Designing a nanobody against a DUF3572 family protein from Lichenibacterium

A lone glutamine gives this site its character. It sits on a helix whose neighbouring side chains are mostly greasy, so a binder that covers this surface has to satisfy one polar group in the middle of a largely nonpolar patch. The target is a DUF3572 family protein from Lichenibacterium, possibly one domain of a longer chain, and the binder is a nanobody of 117 residues.

Target sequence: MTNSHHGHTRRTSPGVDPDLLAIQALTFIASNPEHAERFLALSGLGPGDLRGAAADPAFLLGVMDYLVADEPLLLLFAADAGLAPEAVVAAHDRLSRR
Starting nanobody sequence: EVQLVESGGGLVQPGGSLRLSCAASGGTSSLNVVGWFRQAPGKEREFVAAIETDLGFTAYADSVKGRFTISADNSKNTAYLQMNSLKPEDTAVYYCAKDRSYTDYDWGQGTLVTVSS

Predicted structure:
Amino acid sequence: MTNSHHGHTRRTSPGVDPDLLAIQALTFIASNPEHAERFLALSGLGPGDLRGAAADPAFLLGVMDYLVADEPLLLLFAADAGLAPEAVVAAHDRLSRR
Amino acid sequence: EVQLVESGGGLVQPGGSLRLSCAASGGTSSLNVVGWFRQAPGKEREFVAAIETDLGFTAYADSVKGRFTISADNSKNTAYLQMNSLKPEDTAVYYCAKDRSYTDYDWGQGTLVTVSS
């Protein structure tokens, strides 16, 4: 199949899919013991609860809320992802508007 | 470079079920997120579901929550999308995507799902 596209939309941008980024952000938090412990304590969840909770879109939006509200964590995630912090915030905003 | 092969699309009646597969091969992967997206004629591509295959985190679009289930078999490098209670509005080409990094994805060629009487 030839991939032929025709468009002048400003939405053919490369970049961050907010739904995929949200799950990547959760993975980033869960992979660092200090970040994971703090997130679980504030969420009232145990470590075994994360997988079930993540299936809920509202929970994943909440992960992004948590991330963007914690500036040091936001900066660490953005650096790890190779993104400007503003791009992470923009993705969160797009996710929250749905 | 990762090659993705989708399969399992077809024609199904409303209320029916289909299971899509996304088999991944080749390339390097530092992240293990596989997503499903769909695009109906004349519409923008939209997110359907994703799974992070190491820790098992999943995400679903509101429109499919409770009807679709994403899963993975790491031994086969394959992700699955079980689609139940299908509706005509689920008609679309379904694309599988795998992250290479936070901002780059490999995409499959797509598999057509048609839900019609």

Residues are numbered sequentially along each chain, not by an antibody scheme. The glutamine is Gln24 of the target. Around it lie the target's Leu20, Leu21, Ile23, Leu26, Thr27 and Ala30, with Leu50, Arg51, Ala54, Phe77 and Ala81 on other helices and Leu83 in a loop. Acidic residues, Asp17, Asp19, Asp56 and Asp80, are scattered around the patch.

In the starting model, Phe57 in the nanobody's CDR2 sits against target residues Ile23, Leu26, Thr27, Ala30, Leu50, Arg51 and Ala54. In CDR3, Asp99 hydrogen-bonds to Gln24, while Tyr102 lies against Gln24, Phe77 and Ala81 and hydrogen-bonds to Asp80. At the edge, the binder's Lys65 forms a salt bridge with the target's Asp56, and Thr58 pairs backbone to backbone with Ala55.

Whether binding is said to rise, fall or hold steady, the statement is a computed estimate, and the structures are computed too; nothing here has been measured. Each mutant is built on the best design so far, called the template, and compared with it.

Now, when it comes to Phe57Val + Tyr105Arg, binding to the target is predicted to get much worse. Phe57 is the CDR2 residue set among Ile23, Leu26, Leu50 and their neighbours, and Tyr105, in CDR3, rests on the target's Leu20. With both replaced, the model no longer places the nanobody dependably, so there are no new contacts to compare. Valine is smaller than phenylalanine and has no ring, so it probably fills less of the nonpolar surroundings. The two changes came together, however, and their shares cannot be separated. The template stays as it was.

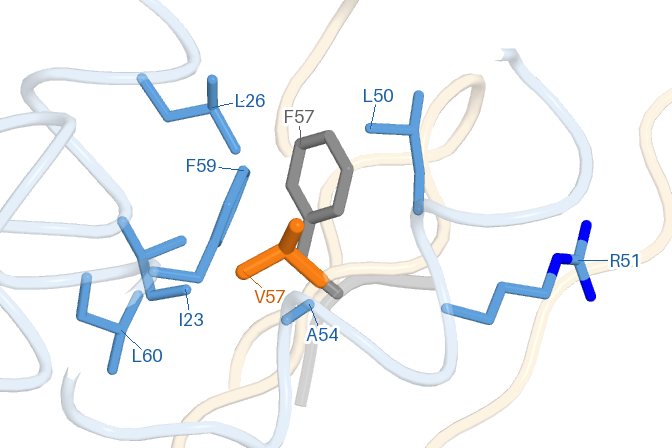
Close-up of Phe57Val, with the old side chain in gray, the new one in orange and target residues including Ile23, Leu26, Leu50, Arg51 and Ala54 in blue. These views use one predicted model apiece and draw its polar contacts as dashes; only those that persist from model to model count as bonds in the text.

Note: Tyr102Arg + Tyr105Trp is expected to leave the complex with the target about as strong as before. Both residues are in CDR3. Arg102 gives up Tyr102's contact with Phe77 but forms a salt bridge with the target's Asp80 and hydrogen bonds with Gln24 and Thr27. Trp105 leaves Leu20 and lies against Pro14. The whole nanobody shifts, and Phe57 loses its contacts with Ile23 and Ala30. Arginine's positive charge suits Asp80, and this gain may be offset by what is lost elsewhere. The pair is not carried forward.

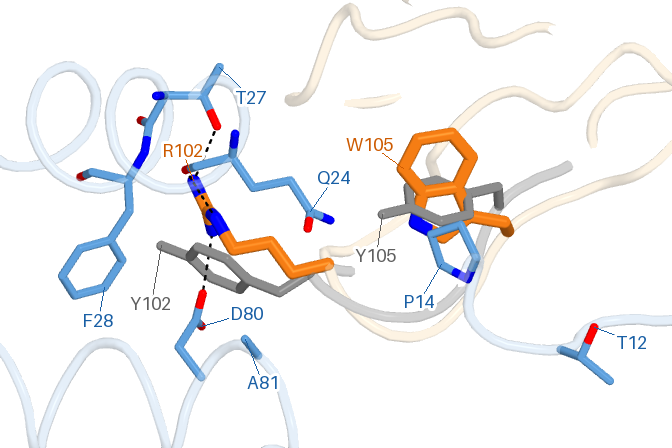
Close-up of Tyr102Arg + Tyr105Trp, with target residues including Pro14, Gln24, Thr27, Phe28 and Asp80.

The Thr103Asp variant, set against the template, is predicted to be a far stronger binder of the target. Thr103 is a CDR3 residue that rests on the target's Leu83. Asp103 keeps that contact and adds one with Val16, while the pose shifts and the neighbouring Tyr102 also reaches Leu83. These are modest gains for so large a predicted improvement, and the new negative charge has no obvious partner on the target, so the contacts do not fully explain the result. Thr103Asp is carried forward, and the template now has aspartate at 103.

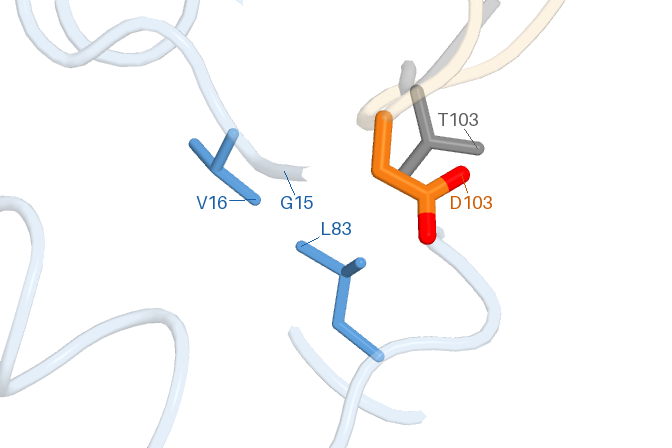
Close-up of Thr103Asp, with target residues Gly15, Val16 and Leu83.

With the template as the baseline, Asp104Gly is predicted to lower affinity for the target by a large margin. Asp104, next along CDR3, only comes near the target's Arg10; Gly104 comes near Leu83 instead. The pose moves as well. Tyr102 loses Gln24 and Phe77, and Glu52 loses Ile23, while Val33 gains Leu20 and Gln24. Glycine has neither side chain nor charge, so the light approach of an acid to Arg10 disappears, which may be part of the cause. The template keeps Asp104.

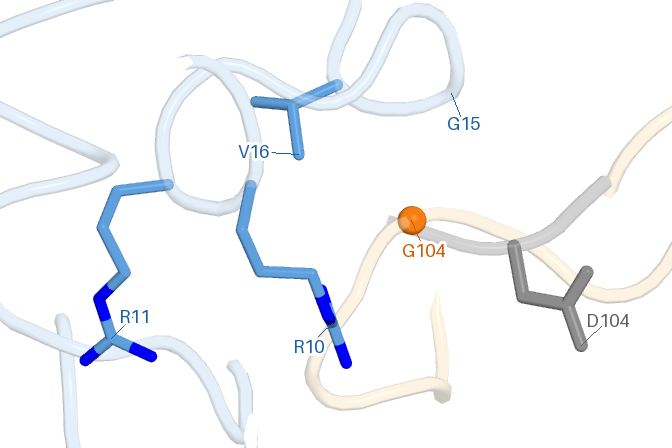
Close-up of Asp104Gly, with target residues Arg10, Arg11, Gly15 and Val16.

Now, when it comes to Ala50Leu, binding to the target is predicted to get much worse. Ala50 is a small CDR2 residue lying close to Leu20 and Ile23 of the target without making much contact. Leucine would seem welcome beside two nonpolar residues, yet the model finds no trustworthy placement for this mutant. The likeliest reading is one of size: the larger side chain may not fit where alanine does. The change is dropped.

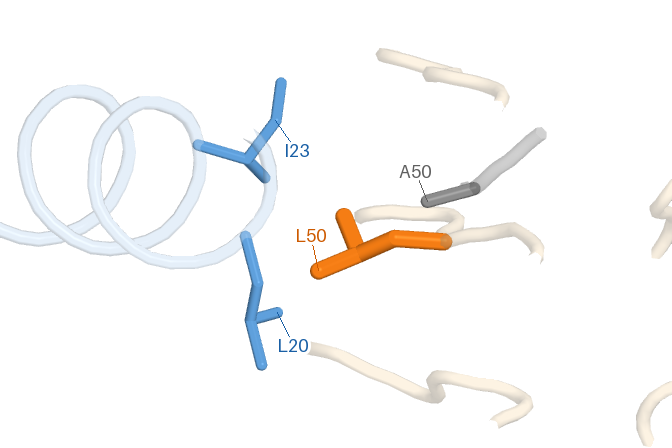
Close-up of Ala50Leu, with target residues Leu20 and Ile23.

Note: Asp99Asn is expected to weaken the complex with the target. Asp99 is the CDR3 residue that hydrogen-bonds to Gln24. Asn99 is almost the same size but uncharged, and in the model it stays near Gln24 without forming the bond. Two contacts appear elsewhere, Val33 with Gln24 and the salt bridge between the binder's Lys65 and the target's Asp56, but they do not make up the difference. Losing the hydrogen bond to Gln24 is the plausible reason. Asp99 remains in the template.

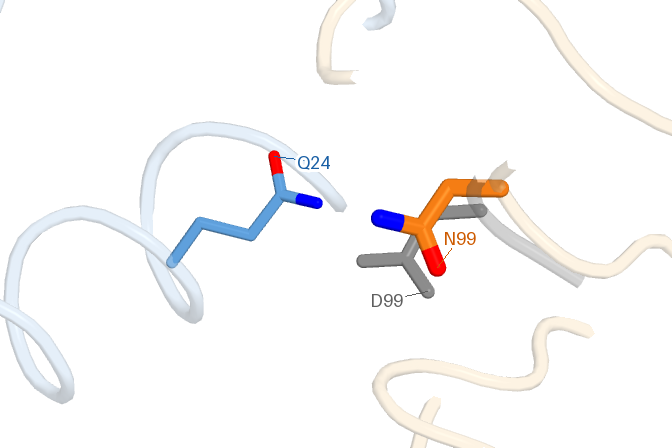
Close-up of Asp99Asn, with target residue Gln24.

The Ile51Met + Tyr102Gly variant, set against the template, is predicted to be a much weaker binder of the target. Ile51, in CDR2, makes only a light approach to the target's Ile23, and Met51 has no lasting contact at all. Tyr102 lies against Gln24, Phe77, Ala81 and Leu83, whereas Gly102 merely comes near Ala81, Gly82 and Leu83. Phe47 and Ala50 gain Leu20, but Asp103 loses Val16. Glycine has no side chain to replace the tyrosine ring, which probably matters, though the change at 51 was made at the same time. Neither is kept.

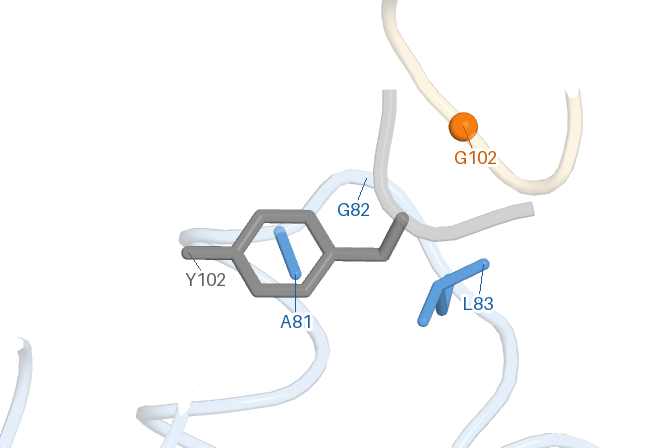
Close-up of Tyr102Gly, with the old binder laid onto the new pose and target residues Ala81, Gly82 and Leu83.

With the template as the baseline, Ser101Thr is predicted to lower affinity for the target by a large margin. Ser101 is a CDR3 residue just within reach of Gln24, and Thr101 has no lasting contact with the target. The two side chains are alike in polarity, and threonine is larger by one methyl group. Losing so faint a contact hardly accounts for so large a predicted drop, and the contacts offer no better explanation. Serine stays at 101.

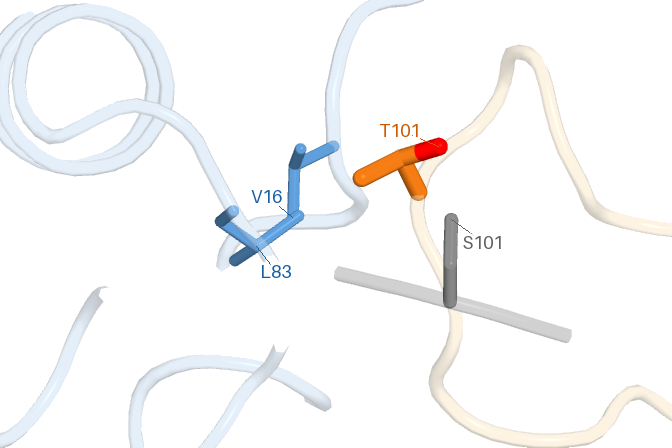
Close-up of Ser101Thr, with target residues Val16 and Leu83.

Now, when it comes to Leu31Gly + Asp54Gly, binding to the target is predicted to get better. Leu31 is in CDR1 and Asp54 in CDR2, and neither has a lasting contact with the target before or after the change. What differs lies nearby: Val33 now touches Gln24, and Leu55 touches Ala30. Both new residues lack side chains, so any benefit must be indirect, and the contacts do not show how it arises or which glycine matters more. Both changes are carried forward, and the template now has Gly31, Gly54 and Asp103.

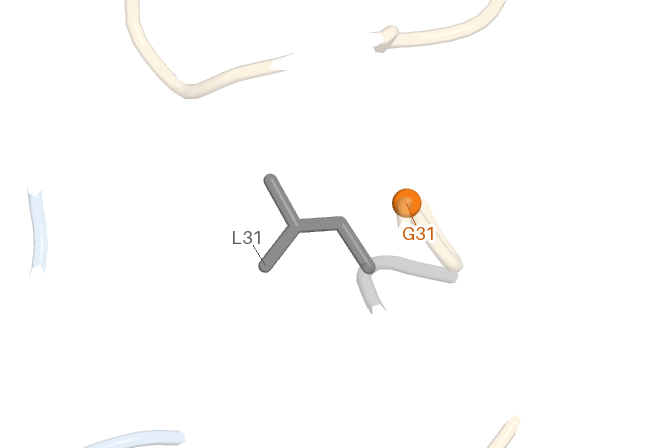
Close-up of Leu31Gly, where no target residue is close enough to be drawn.

Note: Ala59Asp is expected to weaken the complex with the target severely. Ala59, in CDR2, sits lightly beside the target's Ile23, Ala54, Ala55 and Leu60. Asp59 does touch Ile23 and Leu60, but it also comes close to the target's Asp19. Elsewhere, Leu55 loses Ala30, and Tyr105 loses both its contact with Asp17 and its hydrogen bond to that residue's backbone. Two negative charges near each other repel, which is a reasonable explanation for the fall. Alanine stays at 59.

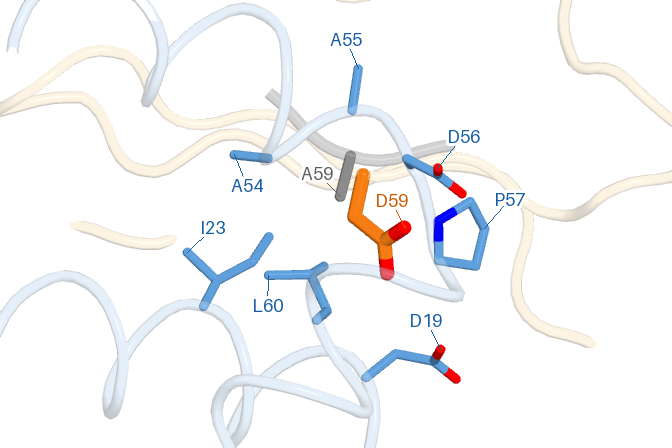
Close-up of Ala59Asp, with target residues including Asp19, Ile23, Ala54, Ala55 and Leu60.

The Phe57Met + Asp103Gly variant, set against the template, is predicted to be a far weaker binder of the target. Phe57 holds its place among Ile23, Leu26, Thr27, Ala30, Leu50, Arg51 and Ala54, and Asp103 touches Gly15, Val16 and Leu83. For the mutant, no pose can be relied on. Methionine is nonpolar and fairly large but lacks an aromatic ring, which may be what this spot misses. Because Asp103 was lost in the same step, the blame stays shared, and the template is unchanged.

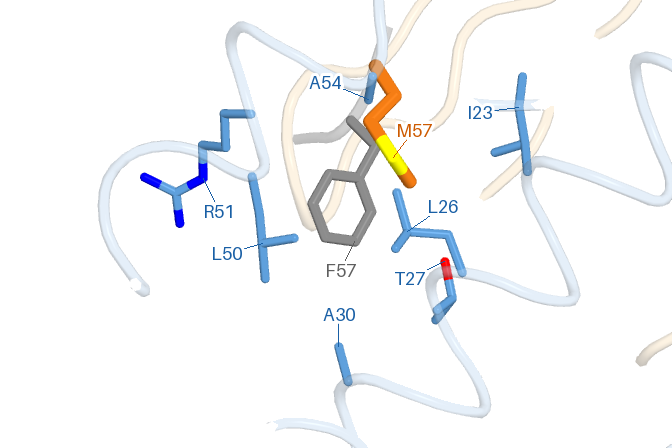
Close-up of Phe57Met, with target residues Ile23, Leu26, Thr27, Ala30, Leu50, Arg51 and Ala54.

With the template as the baseline, Glu52Thr is predicted to lower affinity for the target by a large margin. Glu52, in CDR2, lies along the target's Ile23 and Thr27; Thr52 touches only Ile23. The effects spread: Val33 loses Ile23, Phe37 loses Asp17, and the backbone pairing of Thr58 with Ala55 disappears. Phe47 gains Asp17 and Leu20, and Ala59 gains Asp19, without making up for it. The shorter threonine probably cannot span both neighbours as glutamate does. Glu52 is retained.

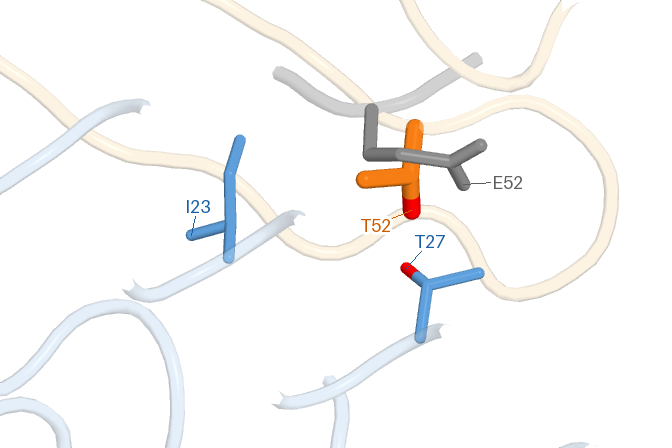
Close-up of Glu52Thr, with target residues Ile23 and Thr27.

Now, when it comes to Asp103Asn + Asp104Glu, binding to the target is predicted to get worse. In CDR3, Asn103 keeps the contacts with Val16 and Leu83 but loses Gly15. Asp104 has no lasting contact in this template, and Glu104 only comes near the target's Ser13. Trp107, just after CDR3, gains a backbone pairing with Arg11 and contacts with Thr12 and Ser13, while Val33 loses Gln24. With more contacts gained than lost, the tally does not explain the decline, nor does it say which change causes it. Both aspartates stay.

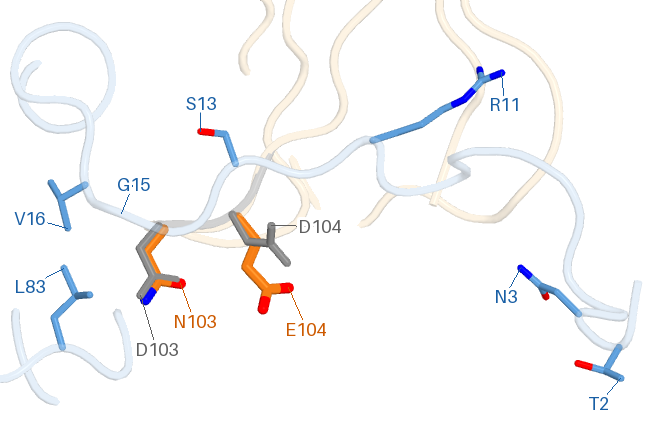
Close-up of Asp103Asn + Asp104Glu, with target residues including Arg11, Ser13, Gly15, Val16 and Leu83.

Note: Tyr102Phe is expected to leave the complex with the target about as strong as before. In the current template, Tyr102 of CDR3 lies against Leu21, Gln24, Phe77, Ala81 and Leu83, and Phe102 touches exactly the same five residues. The two side chains differ only by a hydroxyl group. The hydrogen bond to Asp80 seen in the starting model is already absent from the template, so the hydroxyl probably has little left to contribute here. With no predicted gain, tyrosine is kept.

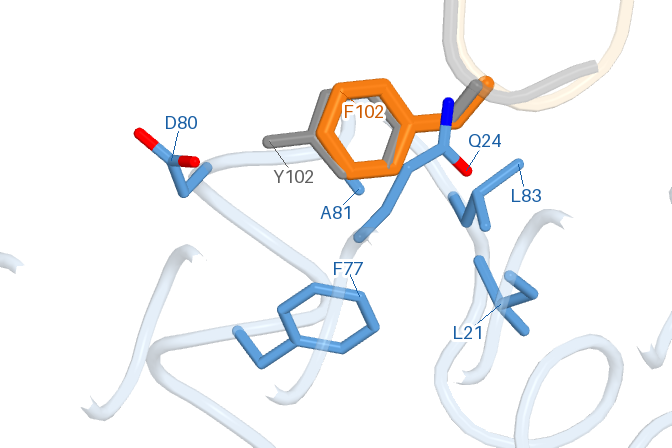
Close-up of Tyr102Phe, with target residues Leu21, Gln24, Phe77, Asp80, Ala81 and Leu83.

The Leu55Gly variant, set against the template, is predicted to be a far weaker binder of the target. Leu55, in CDR2, touches the target's Thr27 and Ala30 with its side chain, and its backbone hydrogen-bonds to Arg51. Gly55 keeps the backbone hydrogen bond but loses both side-chain contacts. As this is a single change, the comparison is a clean one: the missing nonpolar side chain is the likely cause, and the surviving hydrogen bond is not enough to compensate. The template keeps leucine.

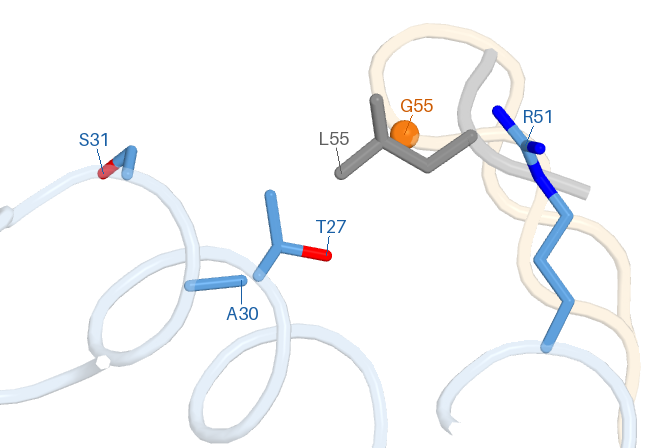
Close-up of Leu55Gly, with target residues Thr27, Ala30, Ser31 and Arg51.

With the template as the baseline, Thr58Met + Asp99Leu is predicted to lower affinity for the target by a large margin. Thr58, in CDR2, pairs through its backbone with the target's Ala55, and Asp99 hydrogen-bonds to Gln24. The mutant has no pose firm enough to interpret. Leucine's side chain cannot form a hydrogen bond, so Gln24 would lose its partner at 99, which probably contributes. What methionine does at 58 cannot be told apart from this. Both changes are rejected.

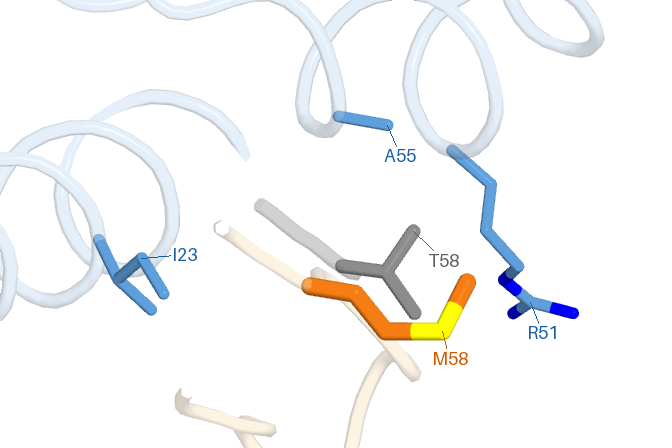
Close-up of Thr58Met, with target residues Ile23, Arg51 and Ala55.

Now, when it comes to Tyr102Ser + Asp103Glu, binding to the target is predicted to get worse. Ser102 forms a hydrogen bond with Gln24 and still touches Ala81 and Leu83, but it no longer reaches Leu21 or Phe77. Glu103 keeps Gly15, Val16 and Leu83 and adds a backbone pairing with Gly15. Val33 loses Gln24. Serine is much smaller than tyrosine, and the nonpolar contact it gives up is the likelier weakness, though the pairing of changes leaves this open. The template is not altered.

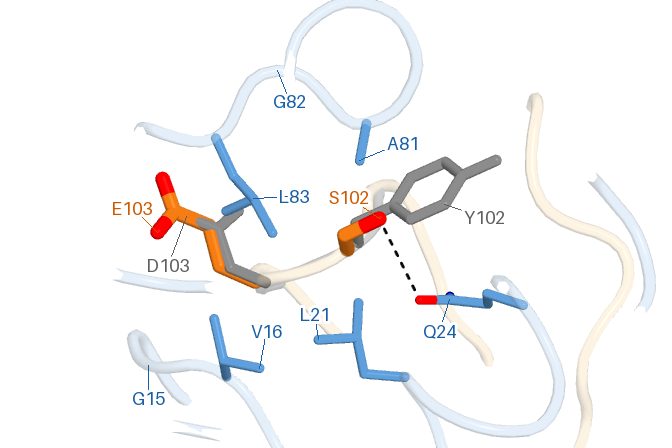
Close-up of Tyr102Ser + Asp103Glu, with target residues including Gly15, Val16, Leu21, Gln24, Ala81 and Leu83.

Note: Phe57Tyr + Tyr102Gln is expected to weaken the complex with the target severely. Tyr57 keeps the aromatic ring but adds a hydroxyl group among mostly nonpolar neighbours, and Gln102 replaces a ring that lies against Leu21, Gln24, Phe77, Ala81 and Leu83. The model again gives no placement worth reading in detail. Added polarity at both positions may be poorly matched to these surroundings, but the mutant cannot show which change does more harm. Phe57 and Tyr102 both stay.

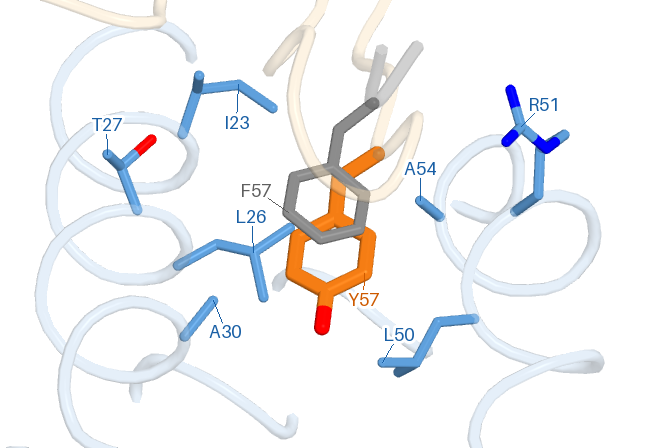
Close-up of Phe57Tyr, with target residues Ile23, Leu26, Thr27, Ala30, Leu50, Arg51 and Ala54.

The Ile51Val + Asp99Phe variant, set against the template, is predicted to be a far weaker binder of the target. Ile51 makes only a light approach to the target's Ile23, and valine is a slightly smaller side chain of the same kind. Asp99 is the hydrogen-bonding partner of Gln24, and phenylalanine replaces it with a bulky ring that cannot play that part. No reliable pose emerges. The change at 99 looks the more disruptive, but that is an inference, since the two were made together. The template stands.

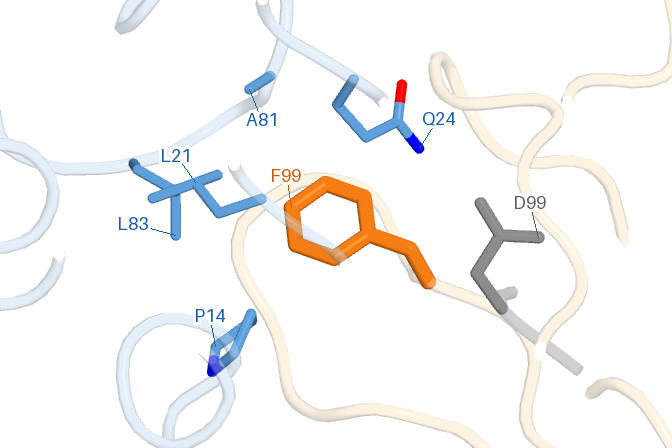
Close-up of Asp99Phe, with target residues Pro14, Leu21, Gln24, Ala81 and Leu83.

The best design overall is therefore the template carrying Leu31Gly, Asp54Gly and Thr103Asp, which is predicted to bind far more strongly than the starting nanobody.

Final nanobody sequence: EVQLVESGGGLVQPGGSLRLSCAASGGTSSGNVVGWFRQAPGKEREFVAAIETGLGFTAYADSVKGRFTISADNSKNTAYLQMNSLKPEDTAVYYCAKDRSYDDYDWGQGTLVTVSS

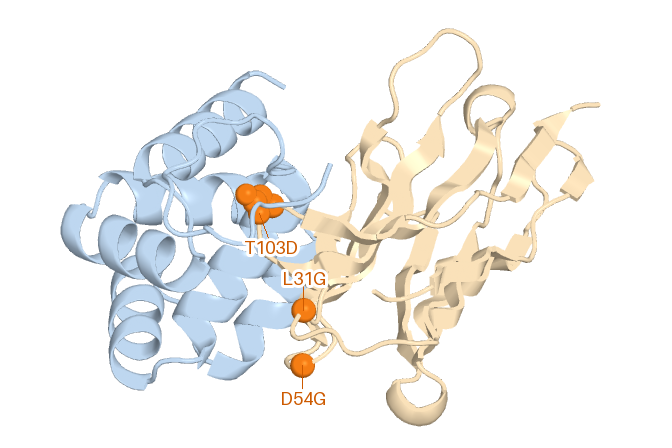
The whole final complex, with the target in pale blue, the binder in pale orange and the side chains that differ from the start as orange spheres.

What, then, does this target want from a binder? The predictions favor a nonpolar CDR2 surface against the helices. Phenylalanine at 57 has the widest set of contacts, and valine, methionine and tyrosine all appear in much weaker mutants, though always beside a second change. Leucine at 55 has firmer support, because removing its side chain alone is predicted to be costly. Glutamate at 52, long enough to lie along both Ile23 and Thr27, is likewise favored over threonine by a single change.

In CDR3, the predictions favor an acid at 99 to hydrogen-bond with Gln24; even the close relative asparagine is predicted to be worse. Position 102 suits an aromatic ring, and phenylalanine does as well as tyrosine. Arginine, which can pair with Asp80, also held level, but only alongside Tyr105Trp and in an earlier template. Glycine, serine and glutamine at 102 all came in weaker pairs. Aspartate at 103 is clearly favored over threonine, for reasons the contacts leave partly open, and its replacements by asparagine, glutamate and glycine appear only in weaker pairs.

Some positions matter for what they should not become. The predictions favor keeping alanine at 50 and 59, avoiding bulk at the first and a negative charge near Asp19 at the second. They also favor keeping serine at 101 and avoiding glycine at 104, even though neither residue touches the target much. Glycines at 31 and 54 are favored as a pair, a reminder that residues outside the contact surface can still shift the prediction.